Side-chain swaps in a nanobody against a DUF3168 domain-containing protein

The target was a DUF3168 domain-containing protein: MKSLEVGKEIYSLLNGDARLTTLVENKIYPIIVEKETTYPFIVYKRSNIIPDYTKDFHLKDNVIIDIICVSNDYAQGIEIAEIVRDILEDKRTKDIQSIKLESADEDFIDDAYVQTLSFNLTINK

The starting nanobody, numbered sequentially rather than by an antibody scheme, was: QLQLVESGGGLVQAGGSMRLSCAASRNLYFYNMGWHRQAPGKQRELVAKIEFGVPDYADSVKGRFTISRDNTKNTVYLQMNSLKVEDTAVYYCAAYTFLFYRDYWGQGTQVTVSS

Predicted structure:
């Protein structure tokens, strides 16, 4: 059941870092932002990567989590993303064996700068 | 701003098939996608949507219509088979961002099914 709780663990890691919460406060949302939120904020979501069925027999799950850092200021967006990477990359917890950065993309959507970090989490079953 | 442009509409005989396309002006990573339609004198209704990779259909089109998306082409499709006169409507492509509280709409494409 640990793979269903991975979002909770990610939230706890992010919300527990004072550098990050100084910038985004408590604006760290699963999947969909809250109505009327303000910049900057973070959205996290599990990407649905279908596991290779031939690999169903090893004791680990691999989960891809996207951390989407949104700001109206480019430099602040980078700062937030770098802090997120520092919190998560190579992190180990009781439930998470490893976290590896798979990709980092940047974009400008509507009126905001968006930094998307995709992490591969190895979860013990 | 995200721009959506529908194409592929036109006149088709009942029992026929048609594929609608919706071209987006940018990648659709941050968007869930759908098709709506509005028949003359009726309210706009959801036809099909694909949310986080999962398609869903209105009962009136289930088994006849298929939504798909090609993220490499920034395009969403609606394959319409076994068309009925009741499917006559303007079809709109819609995008629903999960990062902002905004929906984006195309201008629509007319589908006319003749008996």
């Amino acid at each position: 059941m640990k793979s269903l709780e991975v979002g909770k663990e990610i939230y706890s890691l992010l919300n527990g870092d004072a550098r990050l919460t100084t910038l985004v406060e408590n604006k760290i949302y699963p999947i969909i932002v809250e109505k009327e939120t303000t910049y900057p904020f973070i959205v996290y979501k599990r990407s649905n990567i279908i596991p290779d069925y031939t690999k169903d027999f090893h004791l680990k799950d691999n989960v891809i989590i996207d951390i989407i850092c949104v700001s109206n200021d480019y430099a602040q967006g980078i700062e937030i993303a770098e802090i997120v990477r520092d919190i998560l990359e190579d992190k180990r917890t009781k439930d998470i064996q490893s976290i590896k950065l798979e990709s980092a993309d940047e974009d400008f959507i509507d009126d905001a700068y968006v930094q998307t970090l995709s992490f591969n989490l190895t979860i013990n079953k | 701003q995200l721009q959506l442009v529908e194409s592929g509409g036109g006149l088709v005989q009942a029992g026929g098939s048609m594929r609608l396309s919706c071209a987006a002006s940018r990648n659709l990573y941050f968007y869930n996608m759908g098709w709506h339609r509005q028949a003359p004198g009726k309210q706009r209704e959801l036809v099909a949507k694909i949310e986080f990779g999962v398609p869903d259909y209105a009962d009136s089109v289930k088994g006849r219509f298929t939504i798909s998306r090609d993220n490499t082409k920034n395009t969403v499709y609606l394959q319409m088979n076994s068309l009925k006169v009741e499917d006559t409507a303007v079809y709109y492509c819609a995008a629903y961002t999960f990062l902002f509280y905004r929906d984006y709409w195309g201008q629509g494409t007319q589908v006319t099914v003749s008996s």

Every complex described here was modelled, and every binding outcome was predicted from those models rather than measured.

Candidate 1 swapped R to K at position 26 and F to Y at position 30 in CDR1, and L to S at position 99 in CDR3. Binder R26 had formed a salt bridge with target D107, while binder F30 and L99 had together covered target V43, I68, I109 and V114. Binding was predicted to weaken greatly. No reliable pose emerged, so lost hydrophobic packing was only a possible cause.

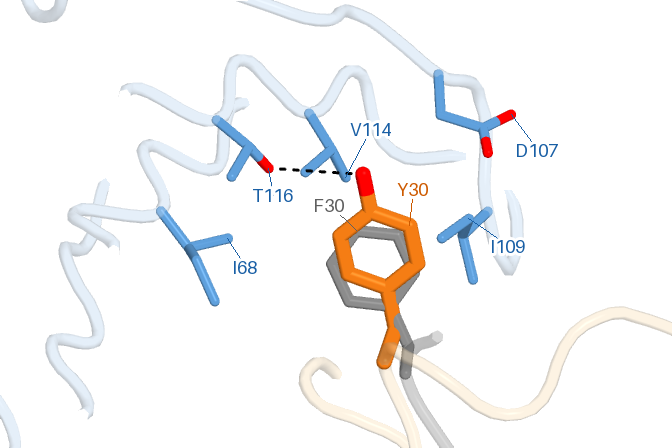
F to Y at position 30 is shown near target I68, I109 and V114, with the old side chain gray, the new one orange and target residues blue. The close-ups each come from a single predicted structure, whose polar contacts are dashed; the discussion ignores those that don't recur across predictions.

Candidate 2 swapped F to W at position 98 in CDR3, where the phenylalanine had rested against target K45 and shared a backbone hydrogen bond with target V33. Expected affinity was about the same, and the starting sequence remained the working design. The larger ring also reached target I68, but the hydrogen bond disappeared, perhaps an even trade.

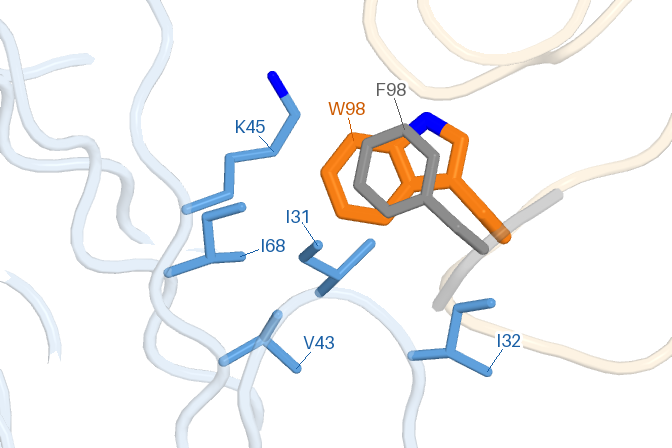
F to W at position 98 is shown with target I31, K45 and I68.

Candidate 3 paired F to W at position 98 with L to I at position 99. The phenylalanine had contacted target V33 and K45, and the leucine target V43 and I68. The pair was superior by the score and became the working design. Binder W98 lay against target I31, K45 and I68, and binder I99 against target F41 and I68. Since tryptophan alone had been neutral, the differently branched isoleucine probably helped, directly or by letting the ring settle.

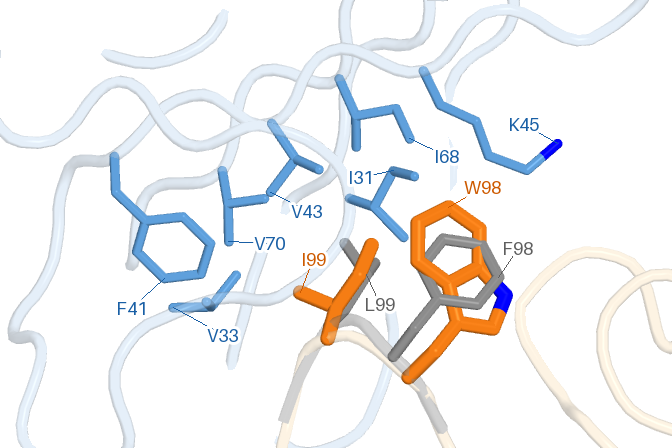
F to W at position 98 and L to I at position 99 are shown with target I31, F41, K45 and I68.

Candidate 4 swapped Y to P at position 29 in CDR1, with F to I at position 100 and R to K at position 102 in CDR3. The tyrosine had hydrogen-bonded to target D66, the phenylalanine had covered target V70, I109 and A112, and the arginine had paired with target D110. The swaps were expected to reduce affinity sharply. The complex could not be modelled with confidence, leaving no contacts to explain the loss.

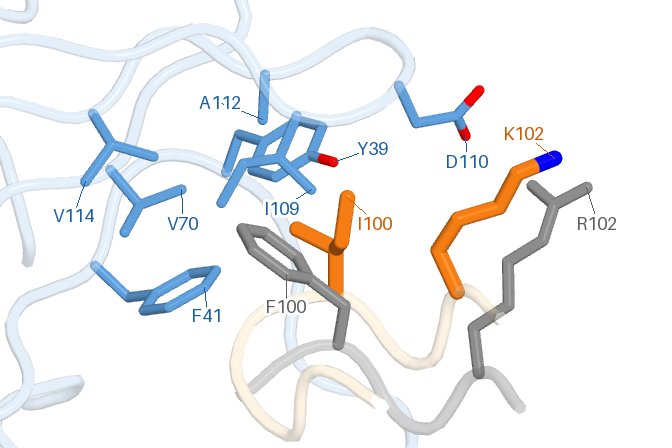
F to I at position 100 and R to K at position 102 are shown with target V70, I109, D110 and A112.

Candidate 5 swapped N to F at position 32 in CDR1, with T to L at position 97 and F to L at position 100 in CDR3. Only the old phenylalanine had made steady contacts, with target V70, I109 and A112. Binding was predicted to strengthen, and all three swaps were kept. Binder F32 grazed target I32, binder L97 met target I109, and binder L100 sat against target Y39, F41 and A112. Binder I99 shifted from target F41 to V114, and binder R102 added a salt bridge to target D111. Two leucines may have fitted this nonpolar surface better than one ring, though no swap was isolated.

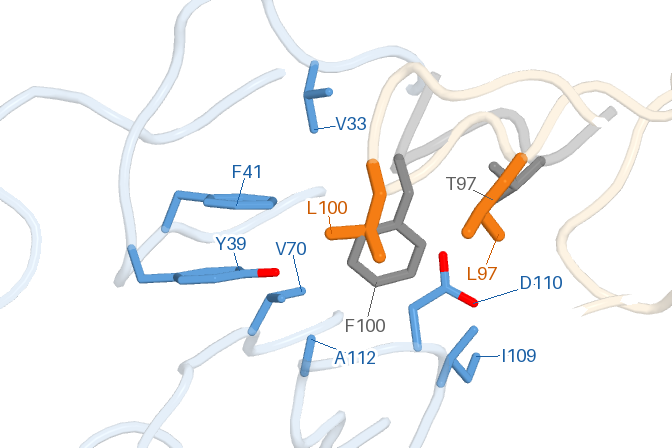
F to L at position 100 and T to L at position 97 are shown with target Y39, F41, I109 and A112.

Candidate 6 swapped L to Y at position 100 and R to Y at position 102. The leucine had touched target Y39, F41 and A112, and the arginine had bridged target D110 and D111. By the score, this was far inferior to the working design. Its pose was uncertain, but added bulk and the loss of a positive charge beside two aspartates were both plausible causes.

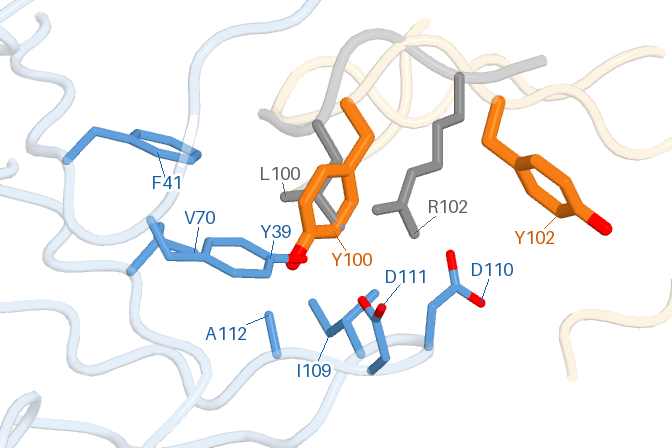
L to Y at position 100 and R to Y at position 102 are shown with target Y39, D110 and D111.

Candidate 7 swapped Y to F at position 96 in CDR3, where the tyrosine had only brushed target I32. This was expected to enhance affinity greatly, and it entered the working design. Binder F96 packed against target I32, binder Y101 gained contacts with target I32 and V33, and binder W98 formed the backbone hydrogen bond to target V33. Removing the hydroxyl probably let the ring, and CDR3 with it, settle against this hydrophobic target loop.

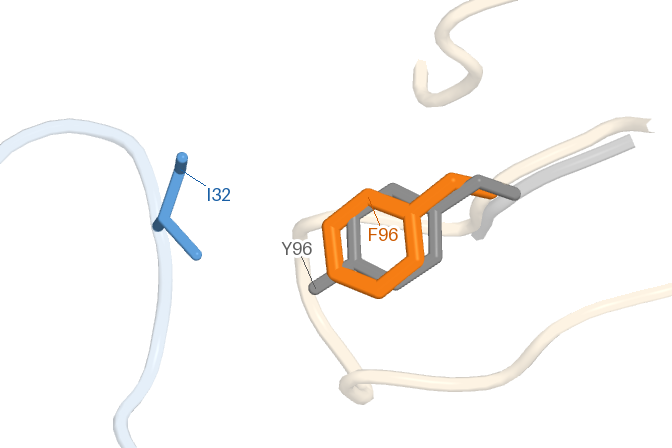
Y to F at position 96 is shown with target I32.

Candidate 8 swapped I to L at position 99 and L to F at position 100, restoring both starting residues. The isoleucine had touched target I68 and V114, and the leucine target Y39 and A112. Predicted binding weakened greatly. Binder L99 met target V43 and V70, and binder F100 added target F41, V70 and I109. However, binder F32 and F96 left target I32 and the backbone bond to target V33 broke, suggesting that local packing came at the expense of the neighboring loop.

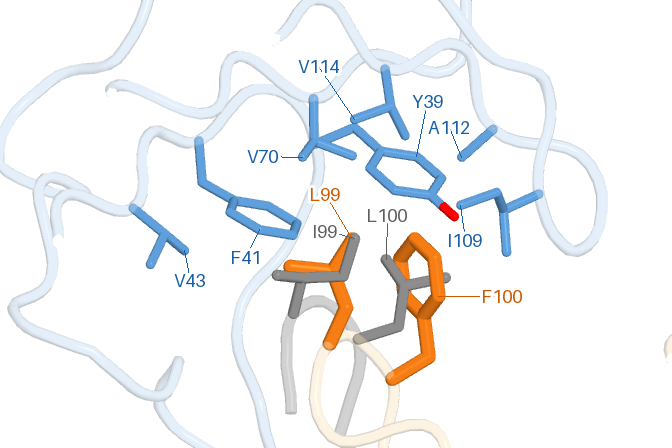
L to F at position 100 and I to L at position 99 are shown with target F41, V43, V70 and I109.

Candidate 9 swapped F to Y at position 32, F to S at position 96 and I to W at position 99. Both phenylalanines had rested on target I32, and the isoleucine on target I68 and V114. A large reduction in affinity was expected. Binder Y32 only skimmed target I32, and binder S96 made no lasting contact. Binder W99 spread across target V33, F41, V70, I109 and V114, possibly crowding its neighbors, since binder L100 lost its packing and binder W98 its backbone bond.

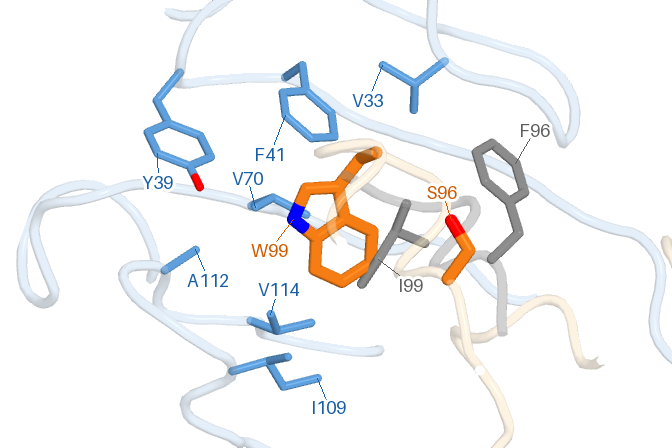
I to W at position 99 and F to S at position 96 are shown with target V33, F41, V70 and V114.

Candidate 10 swapped L to V at position 100, where the leucine had lain against target Y39 and A112. It was far inferior by the score. Valine made only glancing contact with target V33, Y39, F41 and V70, and was probably too short to fill the site.

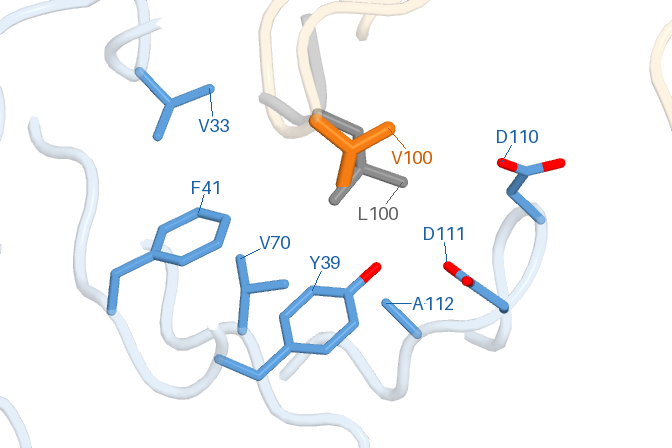
L to V at position 100 is shown with target Y39, F41, V70 and A112.

Candidate 11 swapped F to E at position 32, replacing a ring that had touched target I32. Predicted binding was essentially unchanged, and the working design kept phenylalanine. Glutamate found no steady partner, while binder F52 in CDR2 picked up target I32, which may have compensated.

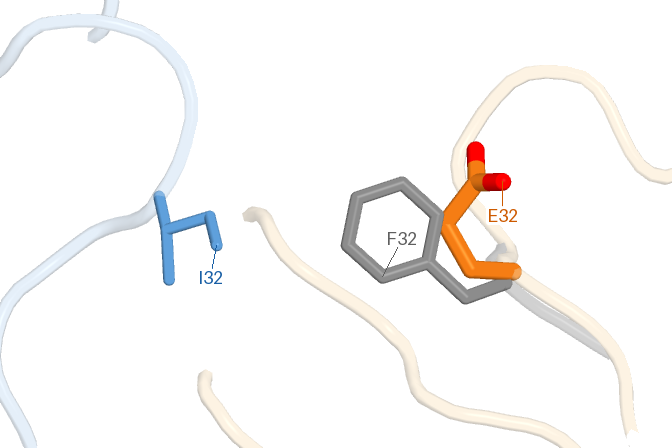
F to E at position 32 is shown with target I32.

Candidate 12 swapped W to I at position 98 and L to H at position 100. The tryptophan had spanned target I31, V43, K45 and I68, and the leucine target Y39 and A112. The pair was predicted to weaken binding severely. Binder I98 kept the backbone bond but packed only against target I32 and K45. Binder H100 hydrogen-bonded to target Y39 and D110, and binder I99 moved to target V70 and I109. The new polar bonds apparently did not repay the disrupted hydrophobic packing.

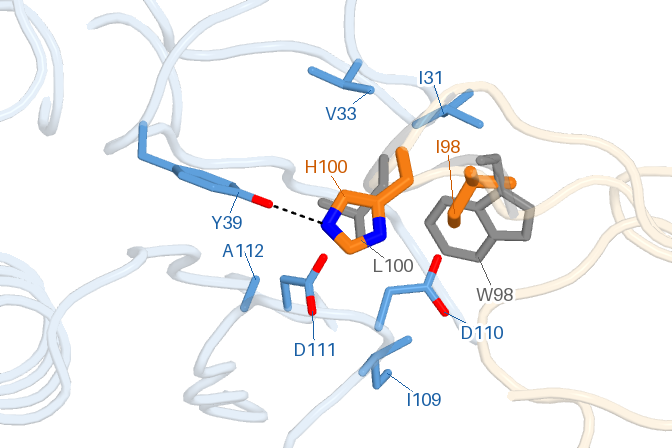
L to H at position 100 and W to I at position 98 are shown with target I31, V33, Y39 and D110.

Candidate 13 swapped Y to L at position 101 in CDR3, where the tyrosine had lain along target I32, V33 and K35. This was expected to reduce affinity. Leucine kept target V33 and K35 but missed I32. Binder F96 also lost target I32, binder I99 lost target I68, and the backbone bond to target V33 vanished, suggesting that a broad ring here steadied CDR3.

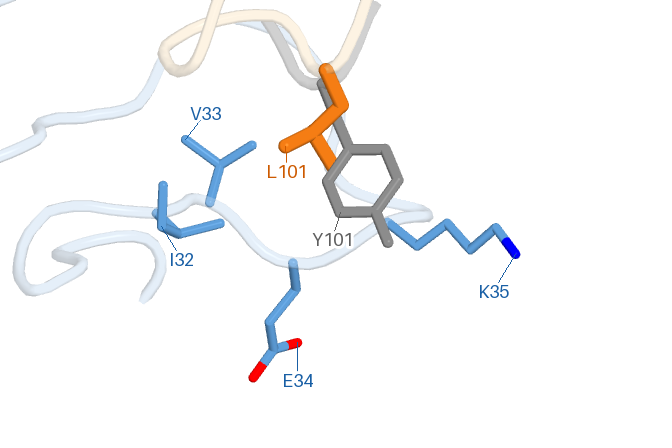
Y to L at position 101 is shown with target I32, V33 and K35.

Candidate 14 swapped F to Y at position 52 and Y to D at position 101. The phenylalanine had contacted target I31 and K45, and the tyrosine target I32, V33 and K35. The result was inferior by the score. Binder Y52 retained only target I31, binder D101 scarcely reached target V33 and K35, and binder W98 lost its backbone bond. A negative charge near the target lysine seemed a poor substitute for ring packing, though either swap could have contributed.

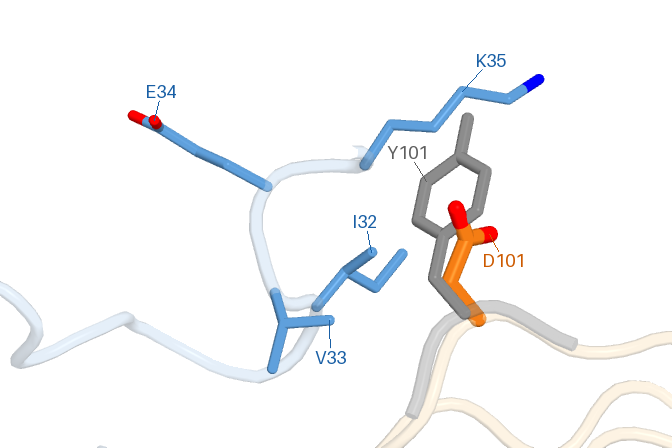
Y to D at position 101 is shown with target I32, V33 and K35.

Candidate 15 swapped Y to W at position 101, again replacing the ring beside target I32, V33 and K35. Expected affinity hardly moved, and tyrosine stayed. Tryptophan covered the same residues, suggesting that an aromatic face mattered more than the hydroxyl.

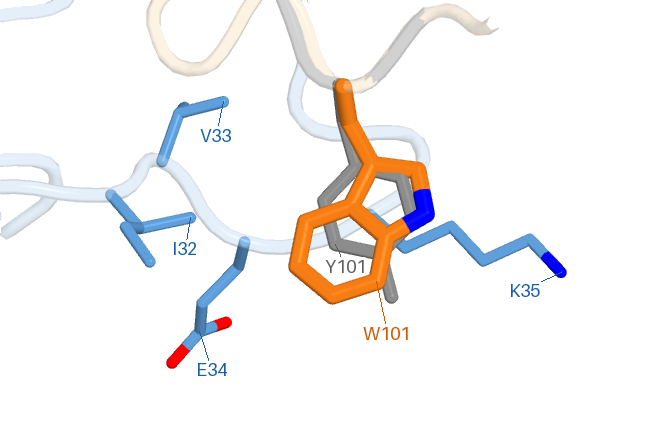
Y to W at position 101 is shown with target I32, V33 and K35.

Candidate 16 swapped R to Y at position 102 and Y to G at position 104, both in CDR3. The arginine had formed salt bridges with target D110 and D111, and the tyrosine a hydrogen bond with target D110. Much weaker binding was predicted. Binder Y102 merely grazed target D110 and binder G104 made no steady contact, so the acidic loop had probably lost partners that mattered.

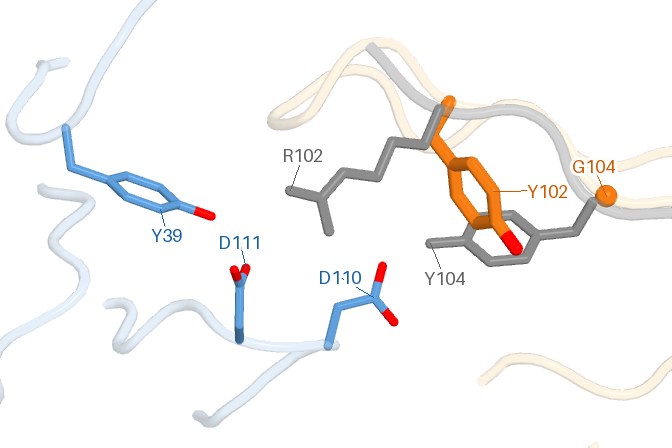
R to Y at position 102 and Y to G at position 104 are shown with target Y39, D110 and D111.

Candidate 17 swapped F to H at position 52 and L to V at position 100. The phenylalanine had touched target I31 and K45, and the leucine target Y39 and A112. By the score, it was greatly inferior. Both new side chains made only faint contacts, and binder F96, W98 and I99 each lost an interaction. Valine alone had already been costly, so the histidine's share was unclear.

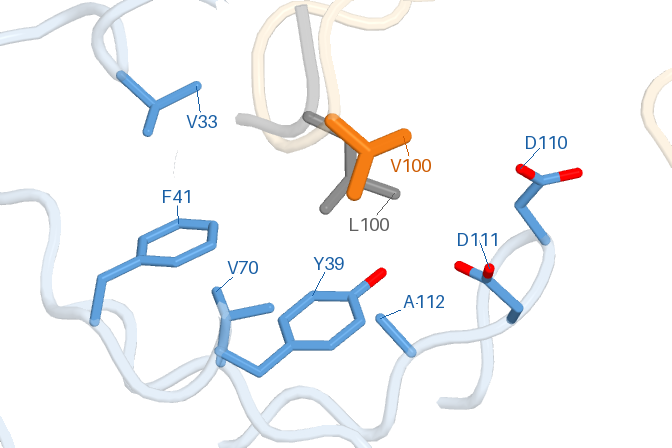
L to V at position 100 is shown with target V33, Y39, D110 and A112.

Candidate 18 swapped R to W at position 26, W to I at position 98 and L to F at position 100. The arginine had paired with target D107, the tryptophan had covered target I31, V43, K45 and I68, and the leucine had met target Y39 and A112. Together these were expected to reduce affinity steeply. Without a dependable pose, the loss could not be traced to particular contacts.

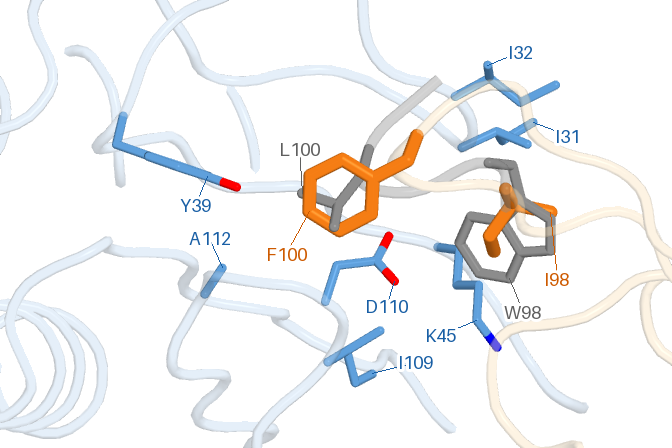
L to F at position 100 and W to I at position 98 are shown with target I31, Y39, K45 and A112.

Candidate 19 swapped L to I at position 28 in CDR1, which had no steady target contact, and L to F at position 100, which had touched target Y39 and A112. The prediction was for greatly weakened binding. Binder I28 likewise found no partner. Binder F100 added target F41, V70 and I109, but target V33 lost its backbone bond to binder W98 and its packing with binder Y101. As in candidate 8, the ring may have displaced CDR3, although it was never swapped in alone.

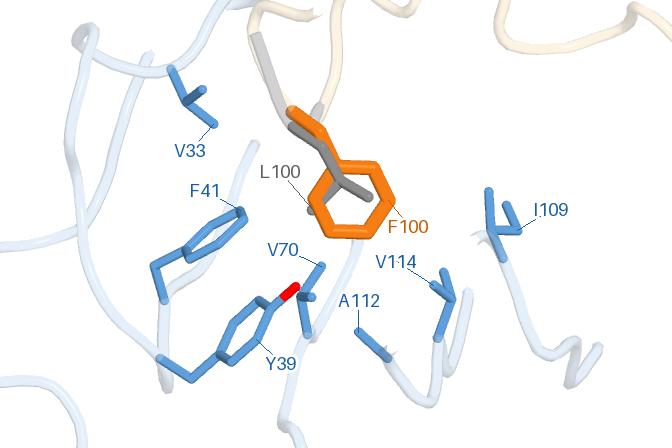
L to F at position 100 is shown with target V33, Y39, F41, V70 and I109.

The best design was candidate 7, far superior to the start by the score. It carried binder F32, F96, L97, W98, I99 and L100 as its changes, giving this sequence: QLQLVESGGGLVQAGGSMRLSCAASRNLYFYFMGWHRQAPGKQRELVAKIEFGVPDYADSVKGRFTISRDNTKNTVYLQMNSLKVEDTAVYYCAAFLWILYRDYWGQGTQVTVSS

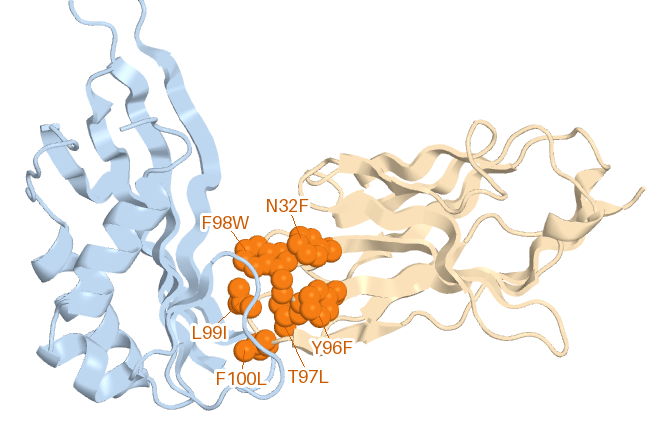
The whole final complex is shown with the target pale blue, the binder pale orange and the side chains that differ from the start as orange spheres.

The predictions favored a hydrophobic CDR3 fitted to both the target's strands and its loop from I31 to K35. Against that loop, they favored binder F96, without a hydroxyl, on target I32, and an aromatic Y or W at position 101. Across the strands, binder W98 reached target V43, K45 and I68 while bonding to the backbone of target V33. Binder F30, L97 and I99 together covered target I68, I109 and V114, and binder F52 touched target I31 and K45. Position 100 did best with leucine against target Y39 and A112, whereas position 32 tolerated glutamate.

Around this core, the favored design kept partners for the target's aspartates: binder R26 for target D107, binder Y29 for target D66, binder R102 for target D110 and D111, and binder Y104 for target D110. None of these was swapped alone, so their individual value remained uncertain. The predictions disfavored valine at position 100 and leucine at position 101, along with combinations that removed those polar partners, shrank position 98 or put rings at positions 99 or 100. Extra local contacts were not rewarded when they came with a looser hold on target I32 and V33.